The target is a DUF1292 domain-containing protein from Eubacteriales.

Target sequence: MSYKILYEDNTEIAEYEAVNKGYRNDVIVIIDNRKYKLYITDMIRLHQDFDSEIDDYGIYQNEPNTIIVKEVSKHEIDKTINYLIKEGFFDKLGCSV

Starting minibinder: DVIEEARKQLDGKKLTLKEIFDFLDENLVKKGYTVILEREDNKMKIIVLDEDGDFKEVAEVEVDSKENN

Structure prediction before any mutation:
């Protein structure tokens, strides 16, 4: 099985901003021509999003597959994705996109 | 250990999202663990990637839709 991790904005500035704001949604995993877009957040940002959604809408609906990392850096993201592929995480997401 | 204690506290419980997020933050994420949440309706599976890269399913939690004060 072959895979590739694609960062739509693969610049150092984009990584710096992602680490600082605690969120990144431009990470795509490509497995055998299937594309999976990931929602990656740190815990500070997740709390902020939760509070904001409650204030604005009275409810919070998390994404079906939220990945919470210590730091939204390429290092932590790459490590996590490599693990998820080994465990077959993306296989259950296959046809449901 | 941290993972086993988290399992005892979370697995099979009915918790609000706030209770879940607060627990994950204080007991897992701040200690260096990556957490993956797989949600299916009102069930949430909590999966932890430890510092060595070992994948561990910690708990399945029922999400309590009563977000209280």
């Amino acid at each position: 099985m072959s895979y590739k991790i694609l960062y739509e904005d693969n610049t150092e500035i984009a990584e710096y901003e992602a680490v600082n704001k605690g969120y990144r949604n431009d990470v795509i995993v490509i497995i055998d021509n299937r594309k999976y877009k990931l929602y990656i957040t740190d815990m500070i940002r997740l709390h902020q999003d939760f509070d904001s959604e409650i204030d604005d809408y009275g409810i919070y609906q998390n994404e079906p597959n939220t990945i919470i990392v210590k730091e939204v850096s390429k290092h932590e993201i790459d490590k996590t994705i490599n693990y998820l592929i080994k465990e077959g995480f993306f296989d259950k997401l296959g046809c449901s996109v | 250990d941290v993972i086993e204690e988290a399992r005892k506290q979370l697995d099979g419980k009915k918790l609000t999202l706030k209770e879940i997020f607060d627990f994950l933050d204080e007991n897992l994420v701040k200690k260096g663990y990556t957490v993956i949440l797989e949600r299916e309706d009102n069930k949430m599976k909590i999966i932890v990637l430890d510092e060595d890269g070992d994948f561990k399913e910690v708990a399945e939690v029922e999400v309590d839709s009563k977000e209280n004060n």

All structures and binding effects described here are plausible predictions, computed rather than measured.

## Mutant 1

The binder's substitutions are I to K at position 36 and E to D at position 67. I36, on strand 2, rests against target I67, L84 and F89, while the loop residue E67 touches target F50. The predicted effect is negative, and the starting design remains the current lead. No reliable complex emerges, possibly because lysine brings a charge into a hydrophobic patch.

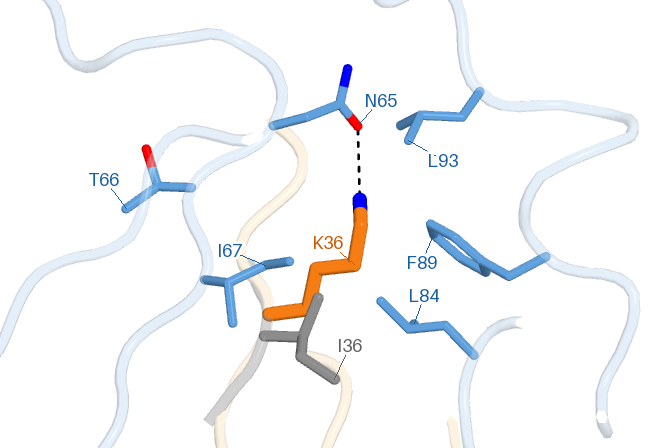
I to K at position 36 near target I67, L84 and F89, with the old side chain gray, the new one orange and target residues blue. Here and below, any dashes link polar atoms that lie close in one sampled model; the text follows the consensus of the predictions, so the two can differ.

## Mutant 2

This mutant changes V to T at position 35 and R to K at position 39. V35 packs against target I68 and pairs with its backbone; R39 hydrogen-bonds to target N62 and the P64 backbone. Together they have a negative predicted effect, with no dependable binding mode. A polar threonine may suit I68 poorly, but neither substitution is isolated.

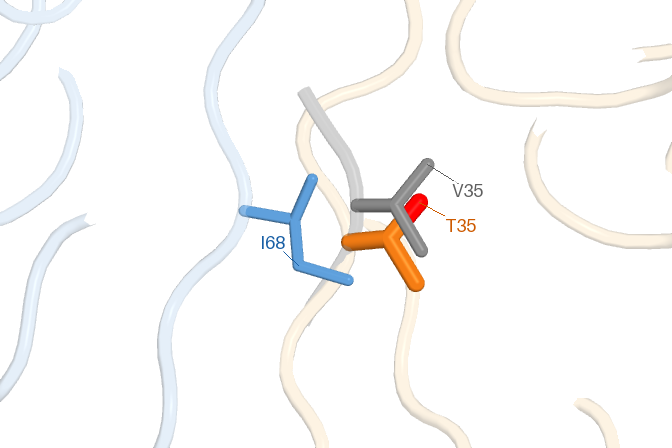
V to T at position 35, beside target I68.

## Mutant 3

The substitution is E to Q at position 38, where the glutamate touches target F89 and forms a salt bridge with K92. The predicted effect is positive, making this the current lead. Glutamine keeps the F89 contact but loses the salt bridge, and binder D54 now lies near the like-charged target E87. These contacts do not explain the gain.

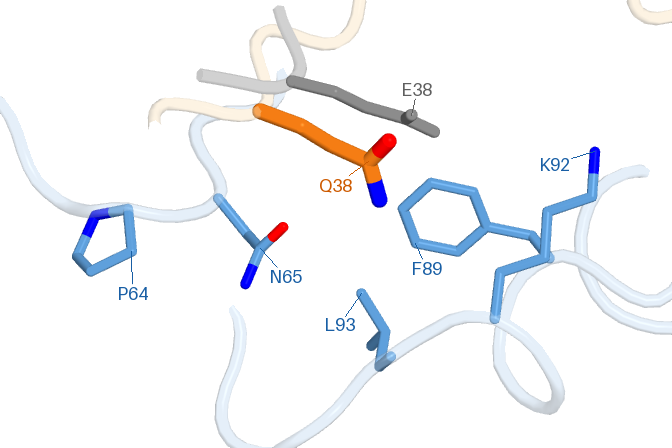
E to Q at position 38, with target N65, F89 and K92.

## Mutant 4

Helix 2 receives D to I at position 25 and K to Y at position 30. D25 touches target M43 and hydrogen-bonds to H47; K30 has no lasting contact. The predicted effect is strongly negative, and the binder cannot be placed reliably. Isoleucine cannot make the H47 hydrogen bond, a possible cause, though the tyrosine may contribute.

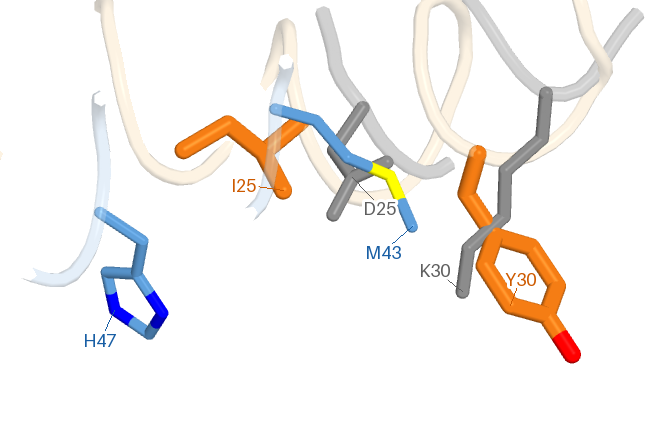
D to I at position 25 and K to Y at position 30, with target M43 and H47.

## Mutant 5

Here Q to I at position 38 accompanies G to D at position 53. Q38 lies against target F89, and G53 grazes Y83 and E87. The pair's predicted effect is negative. I38 still touches F89 and D53 forms a salt bridge with target K79, but packing shifts elsewhere: binder F21, V29 and I36 lose target M43, I68 and F89, respectively. Those losses may outweigh the new contacts.

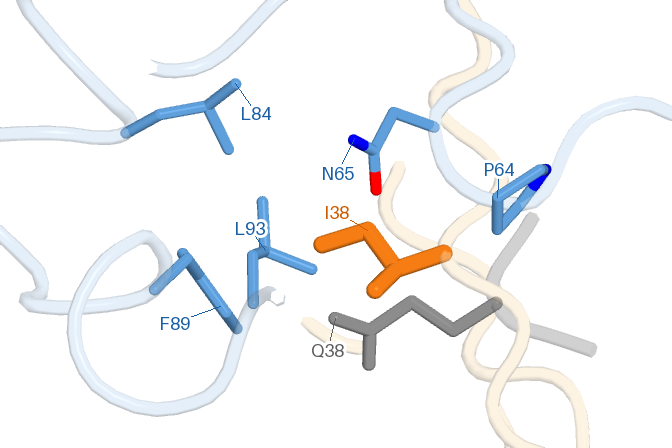
Q to I at position 38, with target N65, F89 and L93.

## Mutant 6

The only substitution is E to N at position 67, whose glutamate lies against target F50 and I54. The predicted effect is neutral, so the current lead stays. Asparagine merely brushes target I54 and I59, suggesting that this loop's packing matters little.

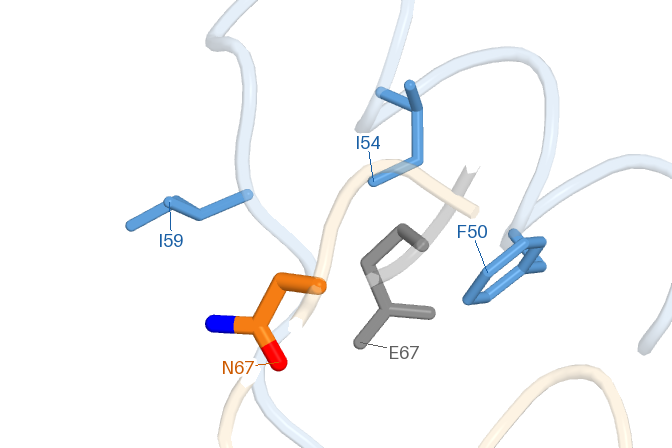
E to N at position 67, near target F50, I54 and I59.

## Mutant 7

This mutant combines L to Y at position 49 with E to K at position 67. L49, on strand 3, sits against target T80 and Y83, and E67 against F50 and I54. A negative effect is predicted. Y49 keeps Y83 but exchanges T80 for K79, while K67 finds no stable partner. The ring may fit less well than leucine, though the lysine could also be responsible.

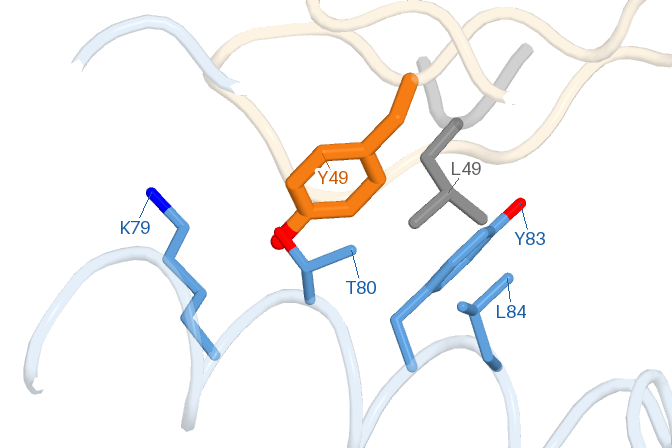
L to Y at position 49, with target K79, T80 and Y83.

## Mutant 8

The substitutions are D to E at position 25 and L to A at position 37. D25 contacts target M43 and H47; L37 pairs with the target's T66 backbone and packs against I68. The predicted effect is large and negative. E25 retains both contacts, whereas A37 keeps only the backbone bond, and binder R39 trades its N62 hydrogen bond for one to the Y60 backbone. Lost hydrophobic packing on I68 is a likely contributor.

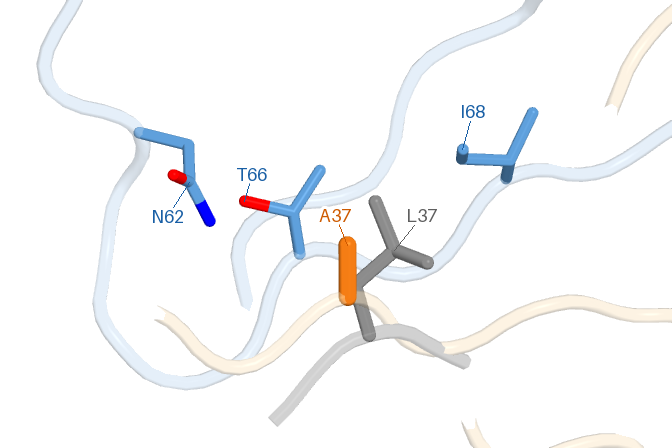
L to A at position 37, with target T66 and I68.

## Mutant 9

Next is L to I at position 37 alone, replacing the leucine that bonds to the target's T66 backbone and reaches I68. The predicted effect is negative. Isoleucine preserves the backbone bond but leans on T66 instead of I68. As the two residues are isomers, shape probably matters here as well as hydrophobicity.

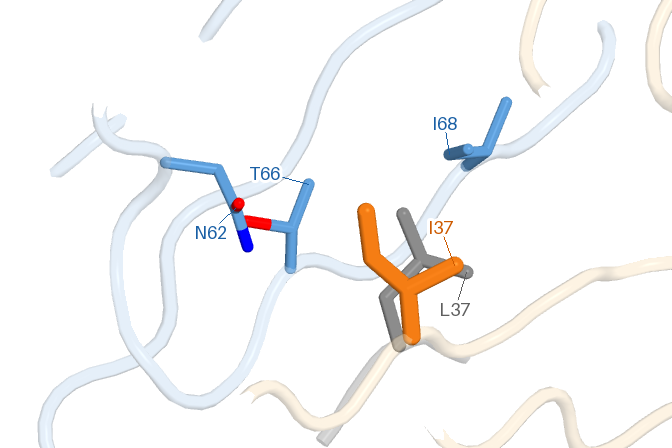
L to I at position 37, with target N62, T66 and I68.

## Mutant 10

E to D at position 67 shortens the side chain that touches target F50 and I54. The predicted effect is negligible, and the current lead is kept. Aspartate only skims F50. This tolerance points to the lysine at position 36 as the likelier problem in mutant 1.

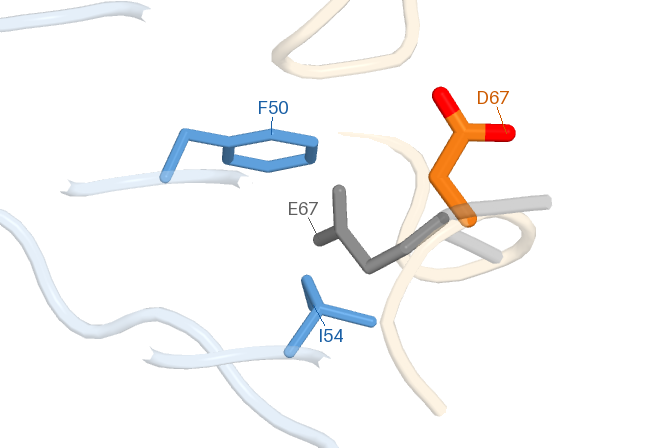
E to D at position 67, near target F50 and I54.

## Mutant 11

F to D at position 55 is paired with E to M at position 67. F55, on strand 4, contacts target E87 and F89; E67 contacts F50 and I54. The predicted effect is again neutral, and neither is carried forward. D55 loses F89 and sits against the like-charged E87, but gains a salt bridge with target K92, which may compensate. M67 keeps the F50 contact.

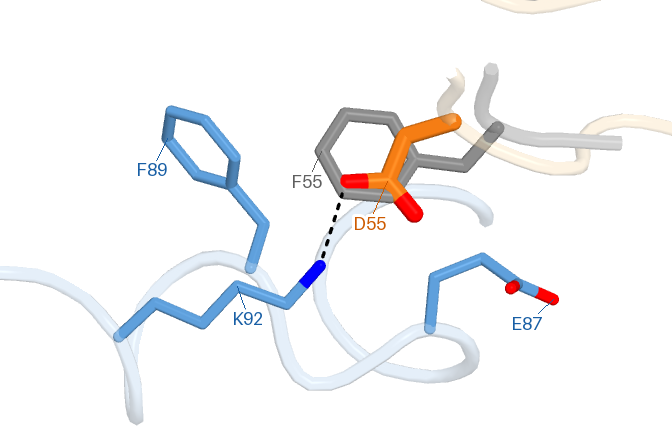
F to D at position 55, with target E87, F89 and K92.

## Mutant 12

The binder takes L to F at position 49 and G to K at position 53. L49 packs against target T80 and Y83, while G53 is only just in touch with Y83 and E87. For this pair the predicted effect is negative. F49 retains only Y83, and K53 makes no lasting contact. Both rings tried at position 49 lose T80, hinting that leucine fits better, although neither is tested alone.

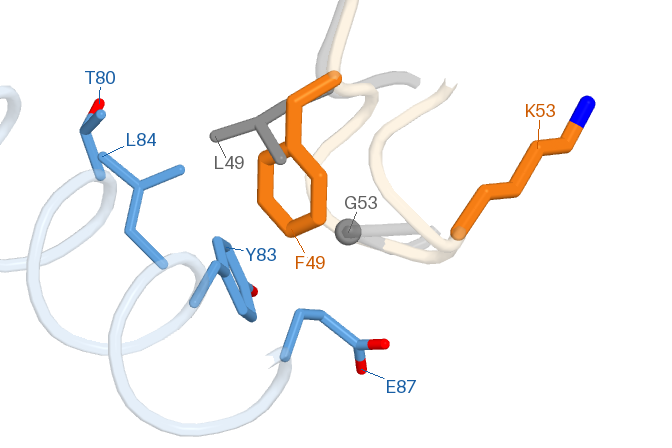
L to F at position 49 and G to K at position 53, with target T80, Y83 and E87.

## Mutant 13

This mutant has D to F at position 25 and G to M at position 53. D25 touches target M43 and hydrogen-bonds to H47; G53 lightly contacts Y83 and E87. A strongly negative effect is predicted, with no trustworthy complex. Every replacement tried at position 25 is larger than aspartate, so crowding is possible, but losing the glycine's backbone freedom could matter too.

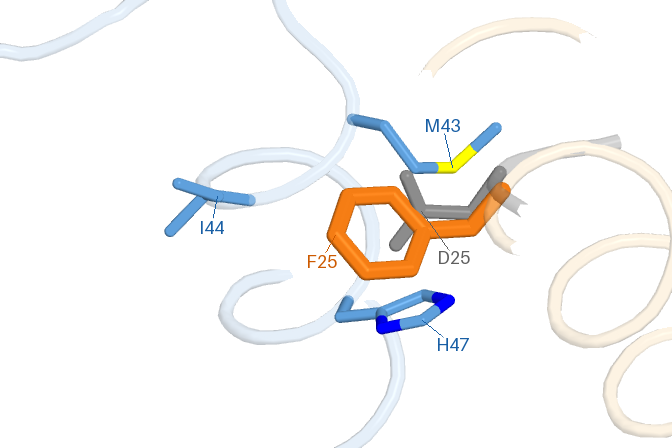
D to F at position 25, with target M43, I44 and H47.

## Mutant 14

Strand 2 receives L to F at position 37 and R to L at position 39. Their backbones pair with target T66 and P64, while the L37 side chain meets I68 and R39 bonds to N62. The predicted effect is sharply negative, and the binding mode becomes uncertain. Phenylalanine may not fit leucine's space, and a leucine at position 39 offers N62 no polar side chain.

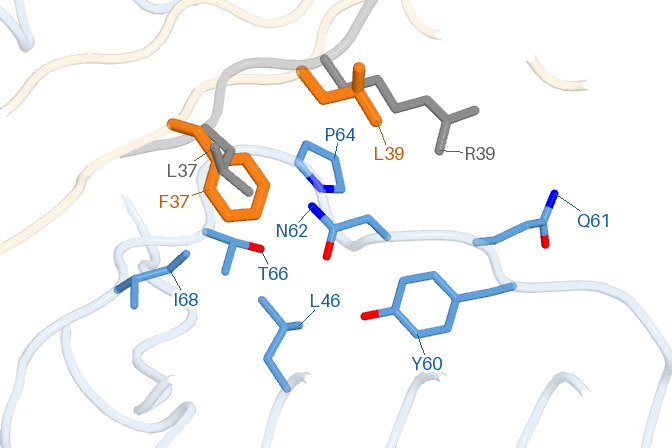
L to F at position 37 and R to L at position 39, with target N62, P64, T66 and I68.

## Mutant 15

The substitutions are Q to M at position 38 and F to R at position 55. Both original residues touch target F89, and F55 also touches E87. Their joint predicted effect is negative. M38 stays on F89, but R55 has no persistent contact, even with the acidic E87. Either that loss or the missing glutamine amide could be the cause.

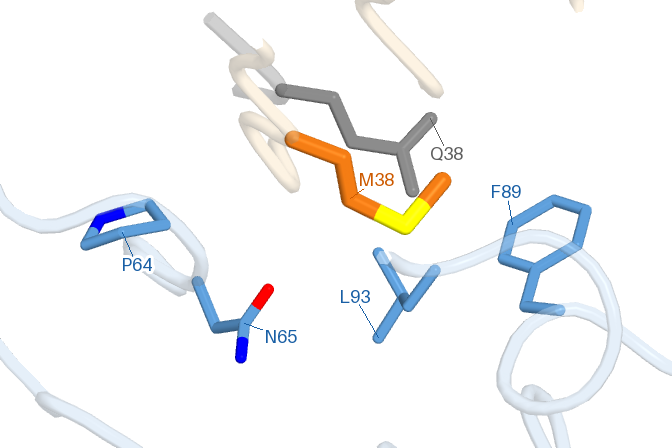
Q to M at position 38, with target N65, F89 and L93.

## Mutant 16

T to V at position 34 comes with R to Q at position 39. T34 makes only glancing contact with target I67, I68, V69 and T80; R39 bonds to N62 and the P64 backbone. The predicted effect is positive, and both enter the current lead. V34 packs against V69, while Q39 keeps the backbone bond without the N62 interaction. Replacing a hydroxyl with a methyl plausibly suits this nonpolar spot, though credit cannot be divided.

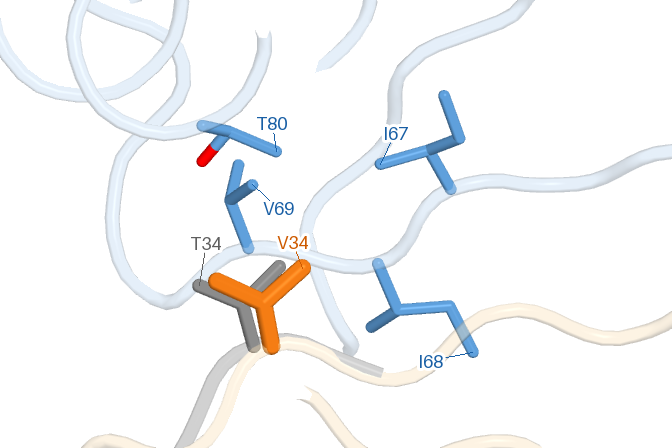
T to V at position 34, with target I67, I68, V69 and T80.

## Mutant 17

This mutant changes L to H at position 17 and D to K at position 54. L17, on helix 2, rests against target F50 and Y60, and D54 lies near the like-charged E87. A positive effect is predicted, and the pair is carried forward. H17 keeps both aromatic partners and K54 forms a salt bridge with E87, although binder F21 loses target M43. Turning repulsion into attraction is a likely reason, but the histidine may also help.

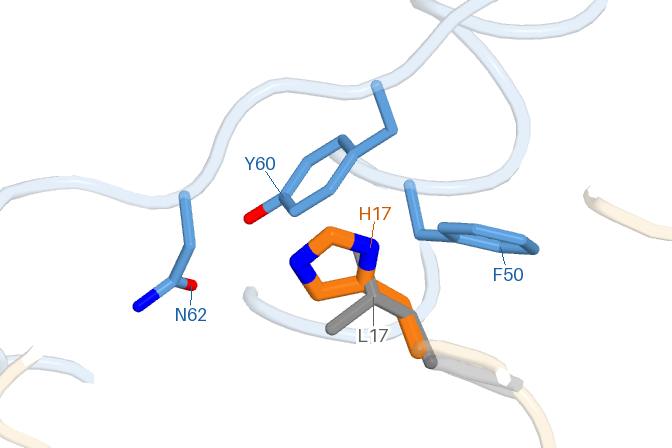
L to H at position 17, with target F50, Y60 and N62.

## Mutant 18

The substitutions are K to D at position 30 and F to V at position 55. K30 has no stable target partner, and F55 lies against target E87 and F89. The predicted effect is positive, so this becomes the current lead. D30 gains a backbone hydrogen bond with target K70. V55 gives up F89 but stays against E87 and adds a backbone hydrogen bond to it. The smaller side chain may allow a closer approach, though either substitution could account for the gain.

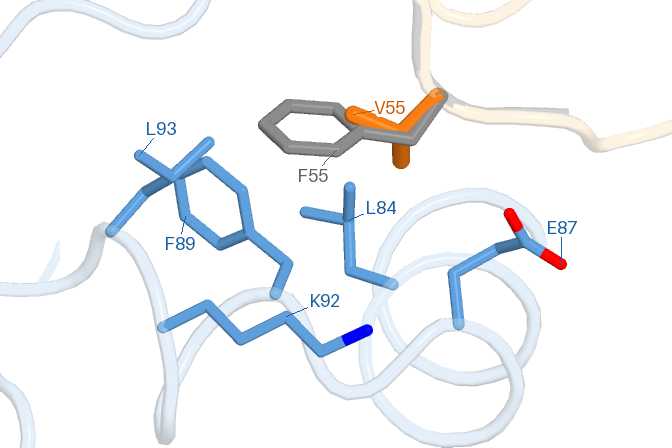
F to V at position 55, with target E87, F89 and K92.

## The final design

Mutant 18 is the best design overall, predicted to be far better than the start, with a confidently modelled interface. It carries H17, D30, V34, Q38, Q39, K54 and V55. In this complex, Q38 hydrogen-bonds to target N65 and the L93 backbone, and both H17 and Q39 contact target N62.

Final sequence: DVIEEARKQLDGKKLTHKEIFDFLDENLVDKGYVVILQQEDNKMKIIVLDEDGKVKEVAEVEVDSKENN

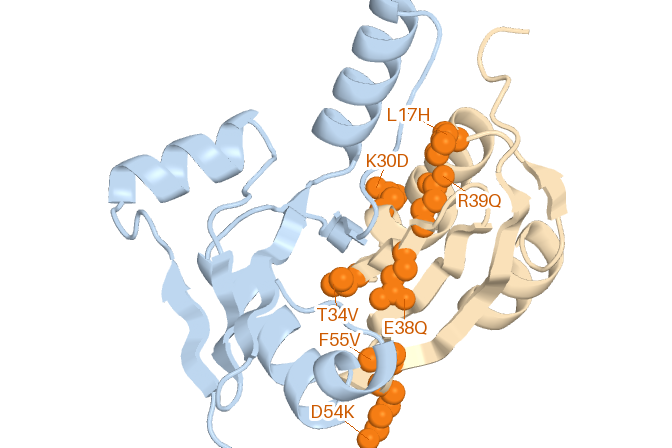
The final complex, with the target pale blue, the binder pale orange and the side chains that differ from the start as orange spheres.

## What the target wants

The predictions favor a binder strand that pairs through positions 35, 37 and 39 with the backbone of target I68, T66 and P64. Its hydrophobic core is V34 against target V69 and T80, V35 and L37 against I68, and I36 against I67, L84 and F89. Glutamine suits the polar end, at positions 38 and 39.

On the helix, the favored design places H17 and F21 against target F50 and Y60, K18 against F50, V29 against M43 and I68, and the short, polar D25 beside H47. Across the sheet, L49 covers target T80 and Y83, while a positive charge at position 54 and a compact valine at 55 meet E87. Position 67 tolerates N, D or M.

The clearest thing to avoid is replacing L37, where even isoleucine is predicted to bind less well. The predictions also disfavor polar or charged residues at positions 35 and 36, larger ones at 25, rings at 49 and replacements for G53, although these warnings all come from paired substitutions.